Designing a minibinder for a discoidin domain-containing protein

How does a helical binder grip a surface of strands and loops where small hydrophobic side chains, charged groups and exposed backbone lie side by side? Covering the greasy parts is favorable, but polar groups covered along with them lose their water and need new partners. That is the problem posed by our target, a discoidin domain-containing protein from Actinomycetes.

The target sequence, which may be just one domain of the protein: MAPAGWTASTSTTGTAADAVDDDASTRFSSGAAQAPGQYLQVDLGKKGRADRVVFDTGSSTGDYPRGYTASVSTDGTHWTDVVTDAPGAGQFTTVDLPHRQVRYVRLTLTASAGNWWSVADVRACTDPR

The starting minibinder, 63 residues long: QFRAMTKEEFLEELEDVLGKYAKPEFVEINLRFAQEAVKDKSPEERAAIYELLRKGYEEKAKQ

Structure prediction before any mutation:
């Protein structure tokens, strides 16, 4: 669930806020075929610890990344990769977070594809064990 | 094609895929990431994820 206070930004013409507005009927759409360098960055509002962040395409389930790098940061300028140049695996792109403070999570595409890229919701989860 | 995979089968098969199609410097980070992504999945879910990842890596390699 995307709590209040999350914001988002993108390098594309899409409306990044639609990925974090807790409304599955709206979505970020890249507005163009997937290409290296397209990104969606989510600001979680403050540093914190969650176990994972999930990027959900919504009903356009084929609009998942065909190649991406996921990165995390506390300050928005120094980034640590948590997965590098990997394909997405369907509707849900799950980014497992390192066991440390994170404020920003960014997906950056690394591959070209004919599909657009869509994200209807972003959720943070704590793994119940 | 797998219908179900143990965690060990998933890692072995994915490592082979990465060795064929991924840049060598990304193999370890991507294996660790995938291991975490499937740690709480059923054998059937792991197999489905593996097949999507395998196809994804193969398609990326064509670029």
């Amino acid at each position: 669930m995307a709590p209040a206070g999350w914001t988002a930004s993108t390098s594309t013409t899409g409306t990044a806020a639609d990925a974090v507005d807790d409304d599955a009927s709206t979505r970020f759409s890249s507005g163009a075929a997937q290409a290296p360098g397209q990104y969606l960055q989510v600001d979680l509002g403050k540093k914190g610890r969650a176990d994972r962040v999930v990027f959900d395409t919504g009903s356009s389930t084929g609009d998942y990344p065909r190649g991406y790098t996921a990165s995390v940061s506390t300050d928005g300028t120094h980034w640590t990769d948590v997965v590098t140049d990997a394909p997405g695996a369907g509707q849900f792109t799950t980014v497992d977070l390192p066991h440390r403070q994170v404020r920003y999570v960014r997906l950056t595409l690394t591959a070209s594809a004919g599909n657009w890229w869509s994200v209807a919701d972003v959720r943070a989860c704590t793994d119940p064990r | 094609q797998f219908r179900a995979m143990t965690k060990e089968e998933f890692l072995e098969e994915l490592e082979d895929v990465l060795g064929k199609y991924a840049k060598p410097e990304f193999v370890e980070i991507n294996l660790r990431f995938a291991q975490e992504a499937v740690k709480d999945k059923s054998p059937e879910e792991r197999a489905a994820i593996y097949e999507l990842l395998r196809k994804g890596y193969e398609e990326k390699a064509k670029q």

All structures and binding outcomes here are computed, with no experiment behind them. Each round mutates the parent sequence, meaning the best design so far, and is judged against it. Mutations always belong to the binder.

Round 1. Should we expect F26Y/F33A/L53Y to leave binding intact, or change it?

Prediction: Change it, for the better. On binder helix 2, F33 lies against the target's V82, V83 and V95, whereas alanine only grazes the first two. Y26 keeps the contact with target T84 but drops D85, and Y53 on helix 3 meets target A89 as leucine did. Elsewhere, binder D40 loses its salt bridge to target R52. Less bulk may let helix 2 settle against the strands, but no single mutation can take the credit. All three carry forward.

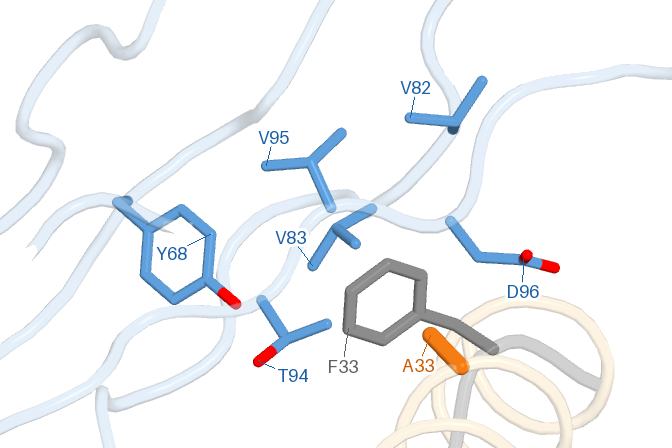
F33A near target V82, V83 and V95, with the old side chain gray, the new one orange and target residues blue. Only one of the repeated predictions is pictured each time, with dashes for its possible hydrogen bonds; the text follows the consensus of the predictions, so the two can differ.

Round 2. How would you rate I29V/A33F/Y53S for affinity: positive, negative, or null?

Prediction: Strongly negative, most likely. The variant has no reliable placement on the target. It shortens the side chains resting on target V82 and A89 while restoring the ring at binder position 33, so lost packing, added bulk or both could be responsible. The parent sequence stays.

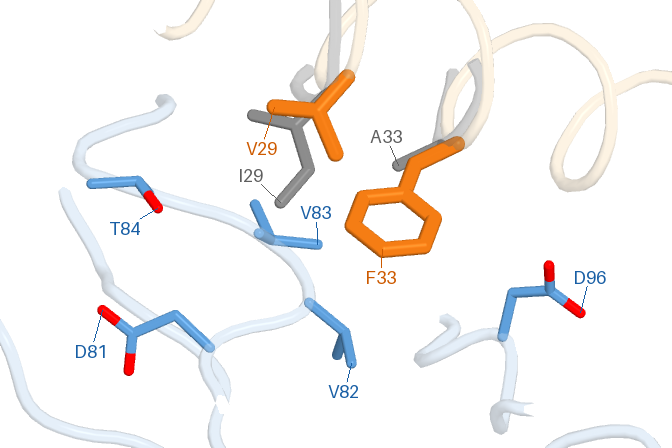
A33F and I29V overlaid on the parent's pose, near target V82, V83 and D96.

Round 3. May I ask whether K39F is bad news for binding?

Prediction: Yes, it's bad news. K39, on helix 2, forms a salt bridge with target D127, although it also sits near the positive target R52. With phenylalanine, the binder's position becomes uncertain. The salt bridge is probably worth more than relief from the repulsion, and lysine stays.

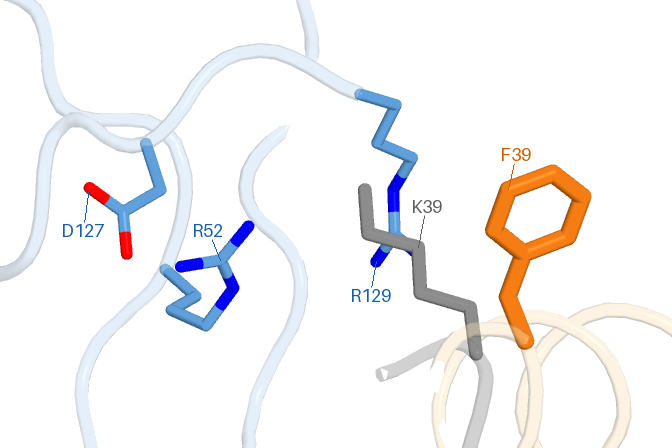
K39F beside target R52, D127 and R129.

Round 4. Should we expect Y26A to preserve binding, or change it?

Prediction: Change it, for the better. Alanine on helix 2 still rests against target T84, so that contact needs no ring. Binder K23 gains a salt bridge to target D85, and binder K60 adds contacts with target G67 and A86. The smaller side chain may let these lysines approach more closely. Y26A joins the parent sequence.

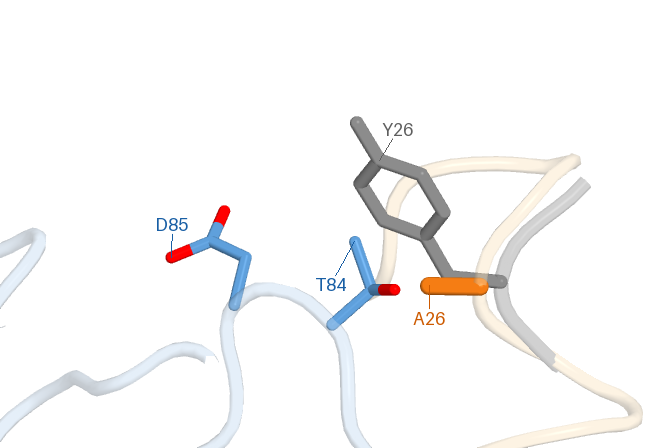
Y26A beside target T84 and D85.

Round 5. Is L52E positive, negative, or null for affinity?

Prediction: Very negative, most likely. Leucine on helix 3 covers A89 in a target loop, while glutamate finds no lasting partner. The salt bridge from binder K39 to target D127 also disappears. A methyl group offers a carboxylate nothing in exchange for its water, which may explain the loss. Leucine is kept.

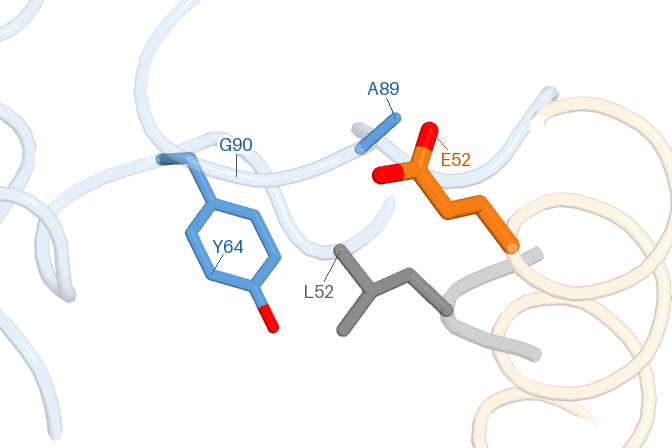
L52E near target Y64, A89 and G90.

Round 6. Is N30F/K60Y/Q63T bad news for binding?

Prediction: Yes, very bad news. In the parent sequence, N30 and Q63 hydrogen-bond to the backbone of target T84 and S112, respectively, and K60 pairs with target D85. The variant yields no trustworthy complex and is dropped. Phenylalanine's side chain cannot make that hydrogen bond and tyrosine lacks the charge, but the three effects cannot be separated here.

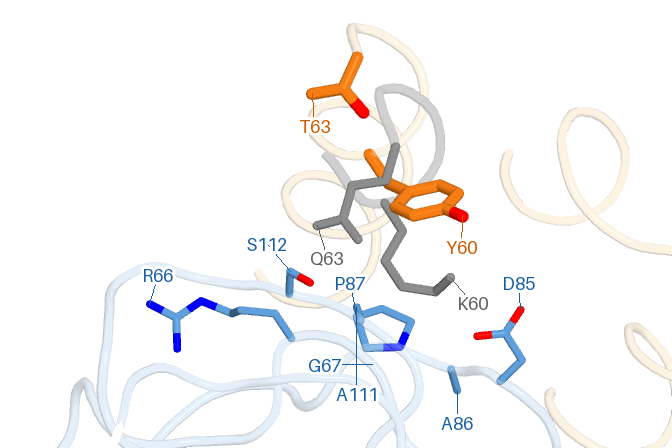
K60Y and Q63T overlaid on the parent's pose, near target D85, P87 and S112.

Round 7. Will K60H leave binding intact, or change it?

Prediction: Change it, much for the worse. K60 reaches from helix 3 along target R66, G67, A86 and P87 and makes its salt bridge with D85. Histidine is shorter and mostly uncharged at neutral pH, and it leaves the binder without a clear placement. This suggests that lysine's reach, charge or both matter, and it remains.

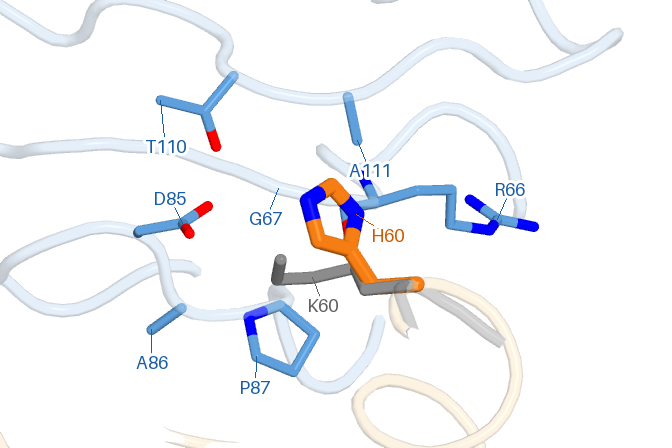
K60H overlaid on the parent's pose, among target R66, D85, A86 and P87.

Round 8. Would you rate E25F/V27L/L52E as positive, negative, or null for affinity?

Prediction: Strongly negative, most likely. E25 and V27 on helix 2 have no persistent contact with the target, whereas L52 covers target A89. No dependable bound arrangement emerges, and the variant is set aside. L52E is already damaging alone, and the contacts do not reveal what its companions add.

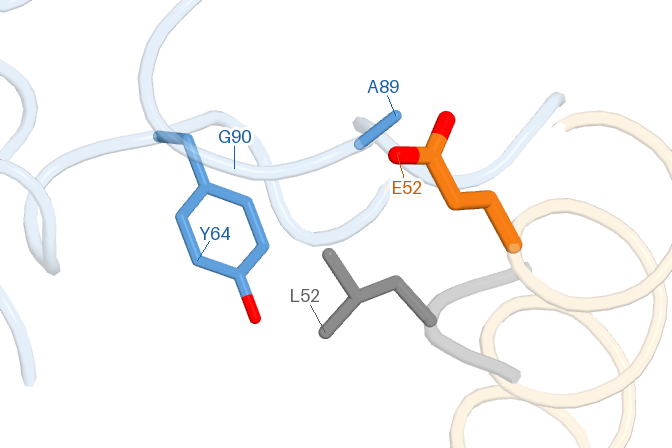
L52E with target Y64, A89 and G90.

Round 9. May I ask whether A26N/E51A/L52E is bad news for binding?

Prediction: Yes, very bad news. The parent's A26 touches target T84 and its L52 touches A89, while E51 has no regular partner on the target. The variant cannot be placed with confidence and is discarded. E51A offsets the charge that L52E adds, so preserving net charge seems insufficient, though A26N may carry its own cost.

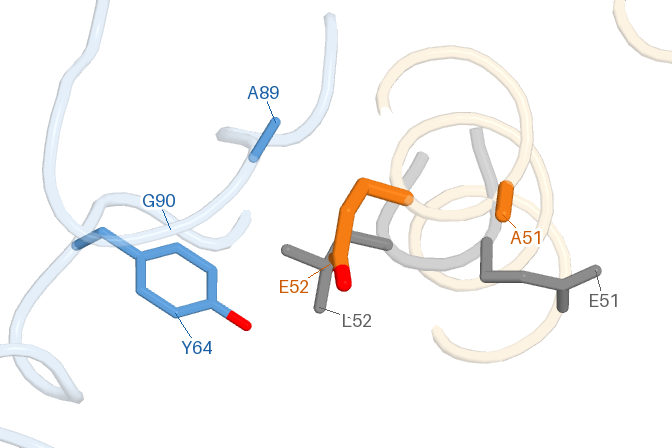
L52E and E51A near target Y64, A89 and G90.

Round 10. Should we expect A33Y to leave binding as it is, or change it?

Prediction: Change it, greatly for the worse. Alanine just brushes target V82 and V83, and with tyrosine no convincing complex forms. The starting design accommodates a ring here, but the present parent may sit too close to the strands for one. Light contact need not mean spare room, and the mutation is dropped.

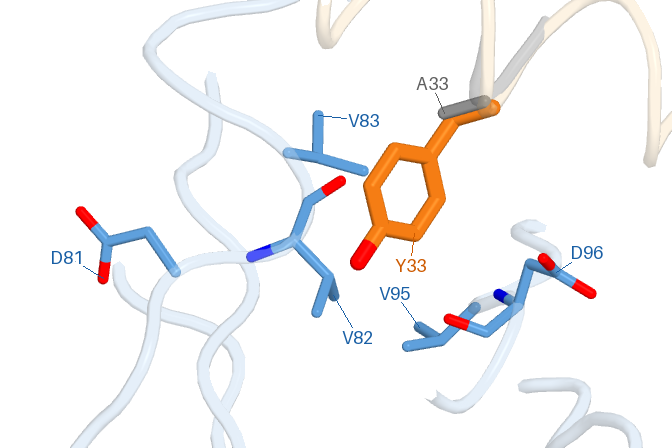
A33Y overlaid on the parent's pose, near target V82, V83, V95 and D96.

Round 11. How does G56V rate for affinity: positive, negative, or null?

Prediction: Sharply negative, most likely. G56 on helix 3 skims target P87, and valine leaves the binding geometry unresolved. A branched side chain could crowd the proline ring where glycine allows a close approach. Glycine stays.

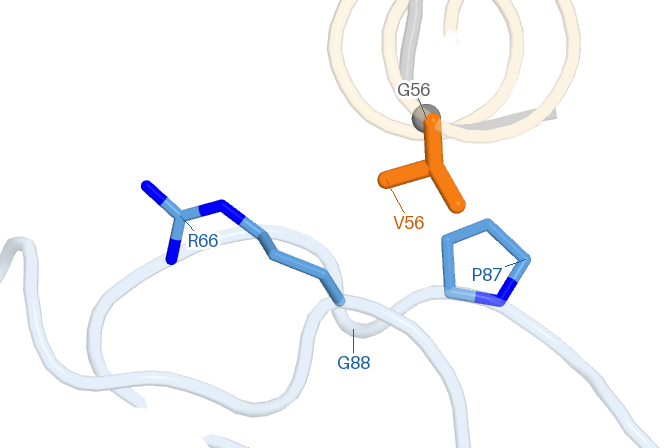
G56V overlaid on the parent's pose, near target R66, P87 and G88.

Round 12. Does Y53M spell bad news for binding?

Prediction: Yes, it's bad news. Tyrosine on helix 3 sits against target A89, whereas methionine only grazes target P87. Binder K39 also loses its salt bridge to target D127, and binder K60 its contact with target R66. The rigid ring may seat the helix better than a flexible chain does, and it is retained.

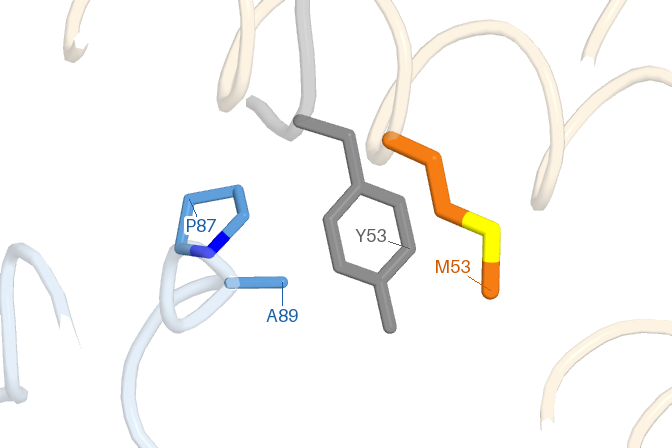
Y53M beside target P87 and A89.

Round 13. Will A33I preserve binding, or change it?

Prediction: Change it, much for the worse. Isoleucine looks like a natural partner for target V82 and V83, which alanine scarcely reaches, yet the variant has no credible placement. As with tyrosine, size probably outweighs hydrophobic character at this point on helix 2. The parent sequence is unchanged.

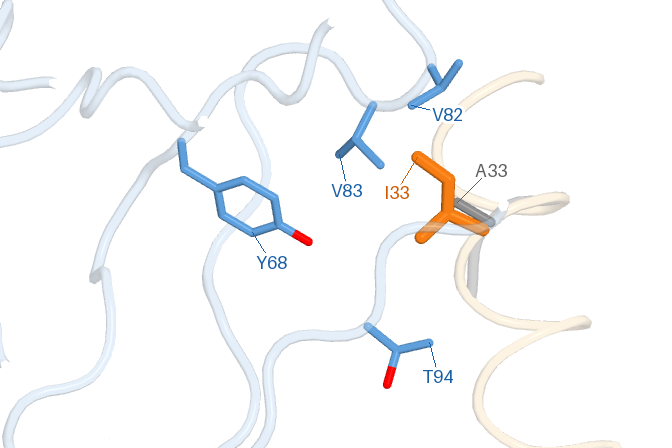
A33I overlaid on the parent's pose, near target Y68, V82, V83 and T94.

Round 14. Is I29W/N30L/Q63V positive, negative, or null for affinity?

Prediction: Strongly negative, most likely. Tryptophan enlarges the side chain lying on target V82, while leucine and valine remove the amides of residues that hydrogen-bond to the backbone of target T84 and S112. The bound structure becomes uncertain, perhaps through crowding, lost hydrogen bonds or both. None of the three is kept.

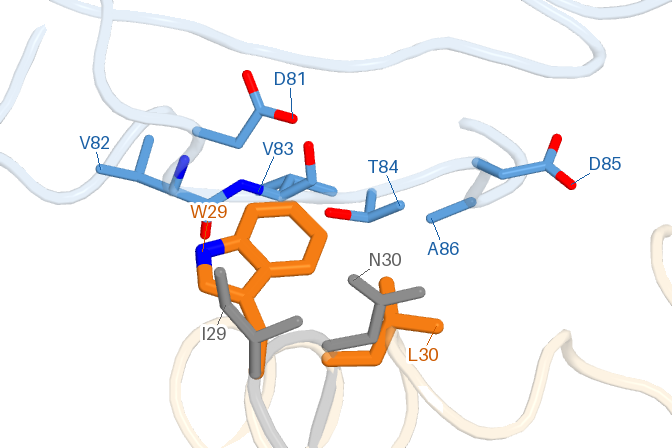
I29W and N30L overlaid on the parent's pose, along target V82, V83 and T84.

Round 15. Would N30F/E36Q/K60V be bad news for binding?

Prediction: Yes, very bad news. E36Q should ease repulsion between helix 2 and target D96, but its companions remove the groups that bond to target T84 and D85. No reliable complex results, so any benefit of E36Q is hidden. The parent sequence stands.

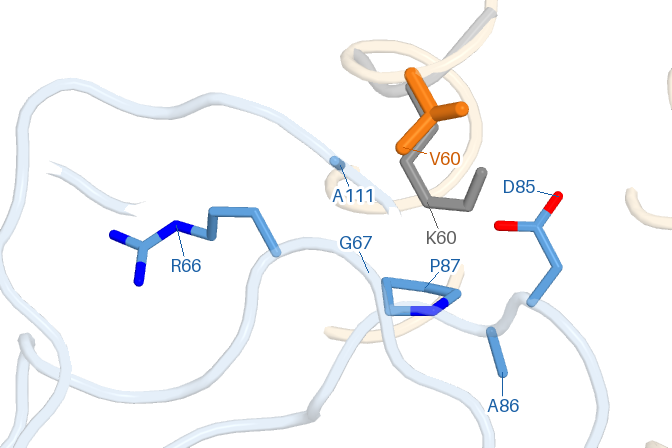
K60V overlaid on the parent's pose, near target R66, D85 and P87.

Round 16. Should we expect A33S to leave binding intact, or change it?

Prediction: Change it, for the better. Where alanine merely brushes target V82 and V83, serine hydrogen-bonds to the backbone of target D96. Binder R32 also comes to rest on D96, although binder K23 loses its salt bridge to target D85. Serine seems small enough to fit while giving the strand a polar partner. A33S is kept.

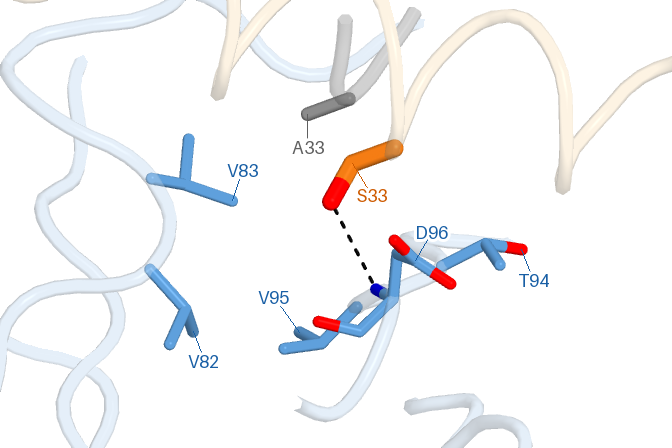
A33S among target V82, V83, V95 and D96.

The best design carries F26A/F33S/L53Y relative to the start. It is predicted to be far better than the starting binder, with a confidently modelled interface.

Its sequence: QFRAMTKEEFLEELEDVLGKYAKPEAVEINLRSAQEAVKDKSPEERAAIYELYRKGYEEKAKQ

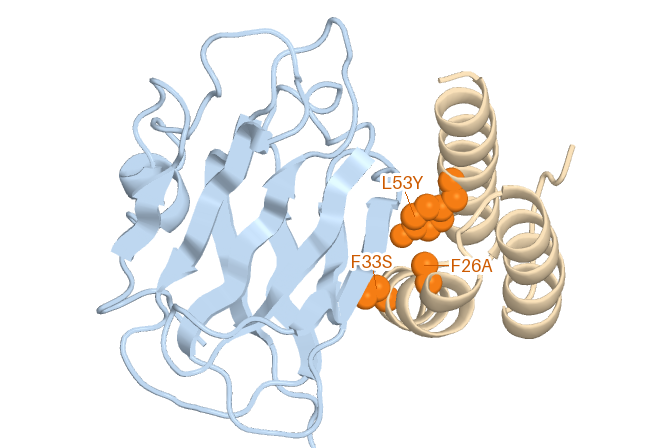
The whole final complex, with the target pale blue, the binder pale orange and side chains that differ from the start as orange spheres.

What does this target want? Along its strands, the predictions favor small side chains on binder helix 2: alanine at 26 against target T84, and serine at 33 bonding to the backbone of target D96. Between them, binder I29 covers target V82 and V83, and binder N30 bonds to the T84 backbone. These two, like binder Q63 at target S112, are only mutated in combinations, so their individual importance is less certain.

Around the target's A89 and P87, the predictions favor leucine at binder position 52, tyrosine at 53 and glycine at 56, with the untested Y57 lying on target A86 and P87. They also favor lysines at binder positions 39 and 60, paired with target D127 and D85. The changes they discourage are removing those lysines, placing a negative charge at 52, and adding bulk at 33 or 56.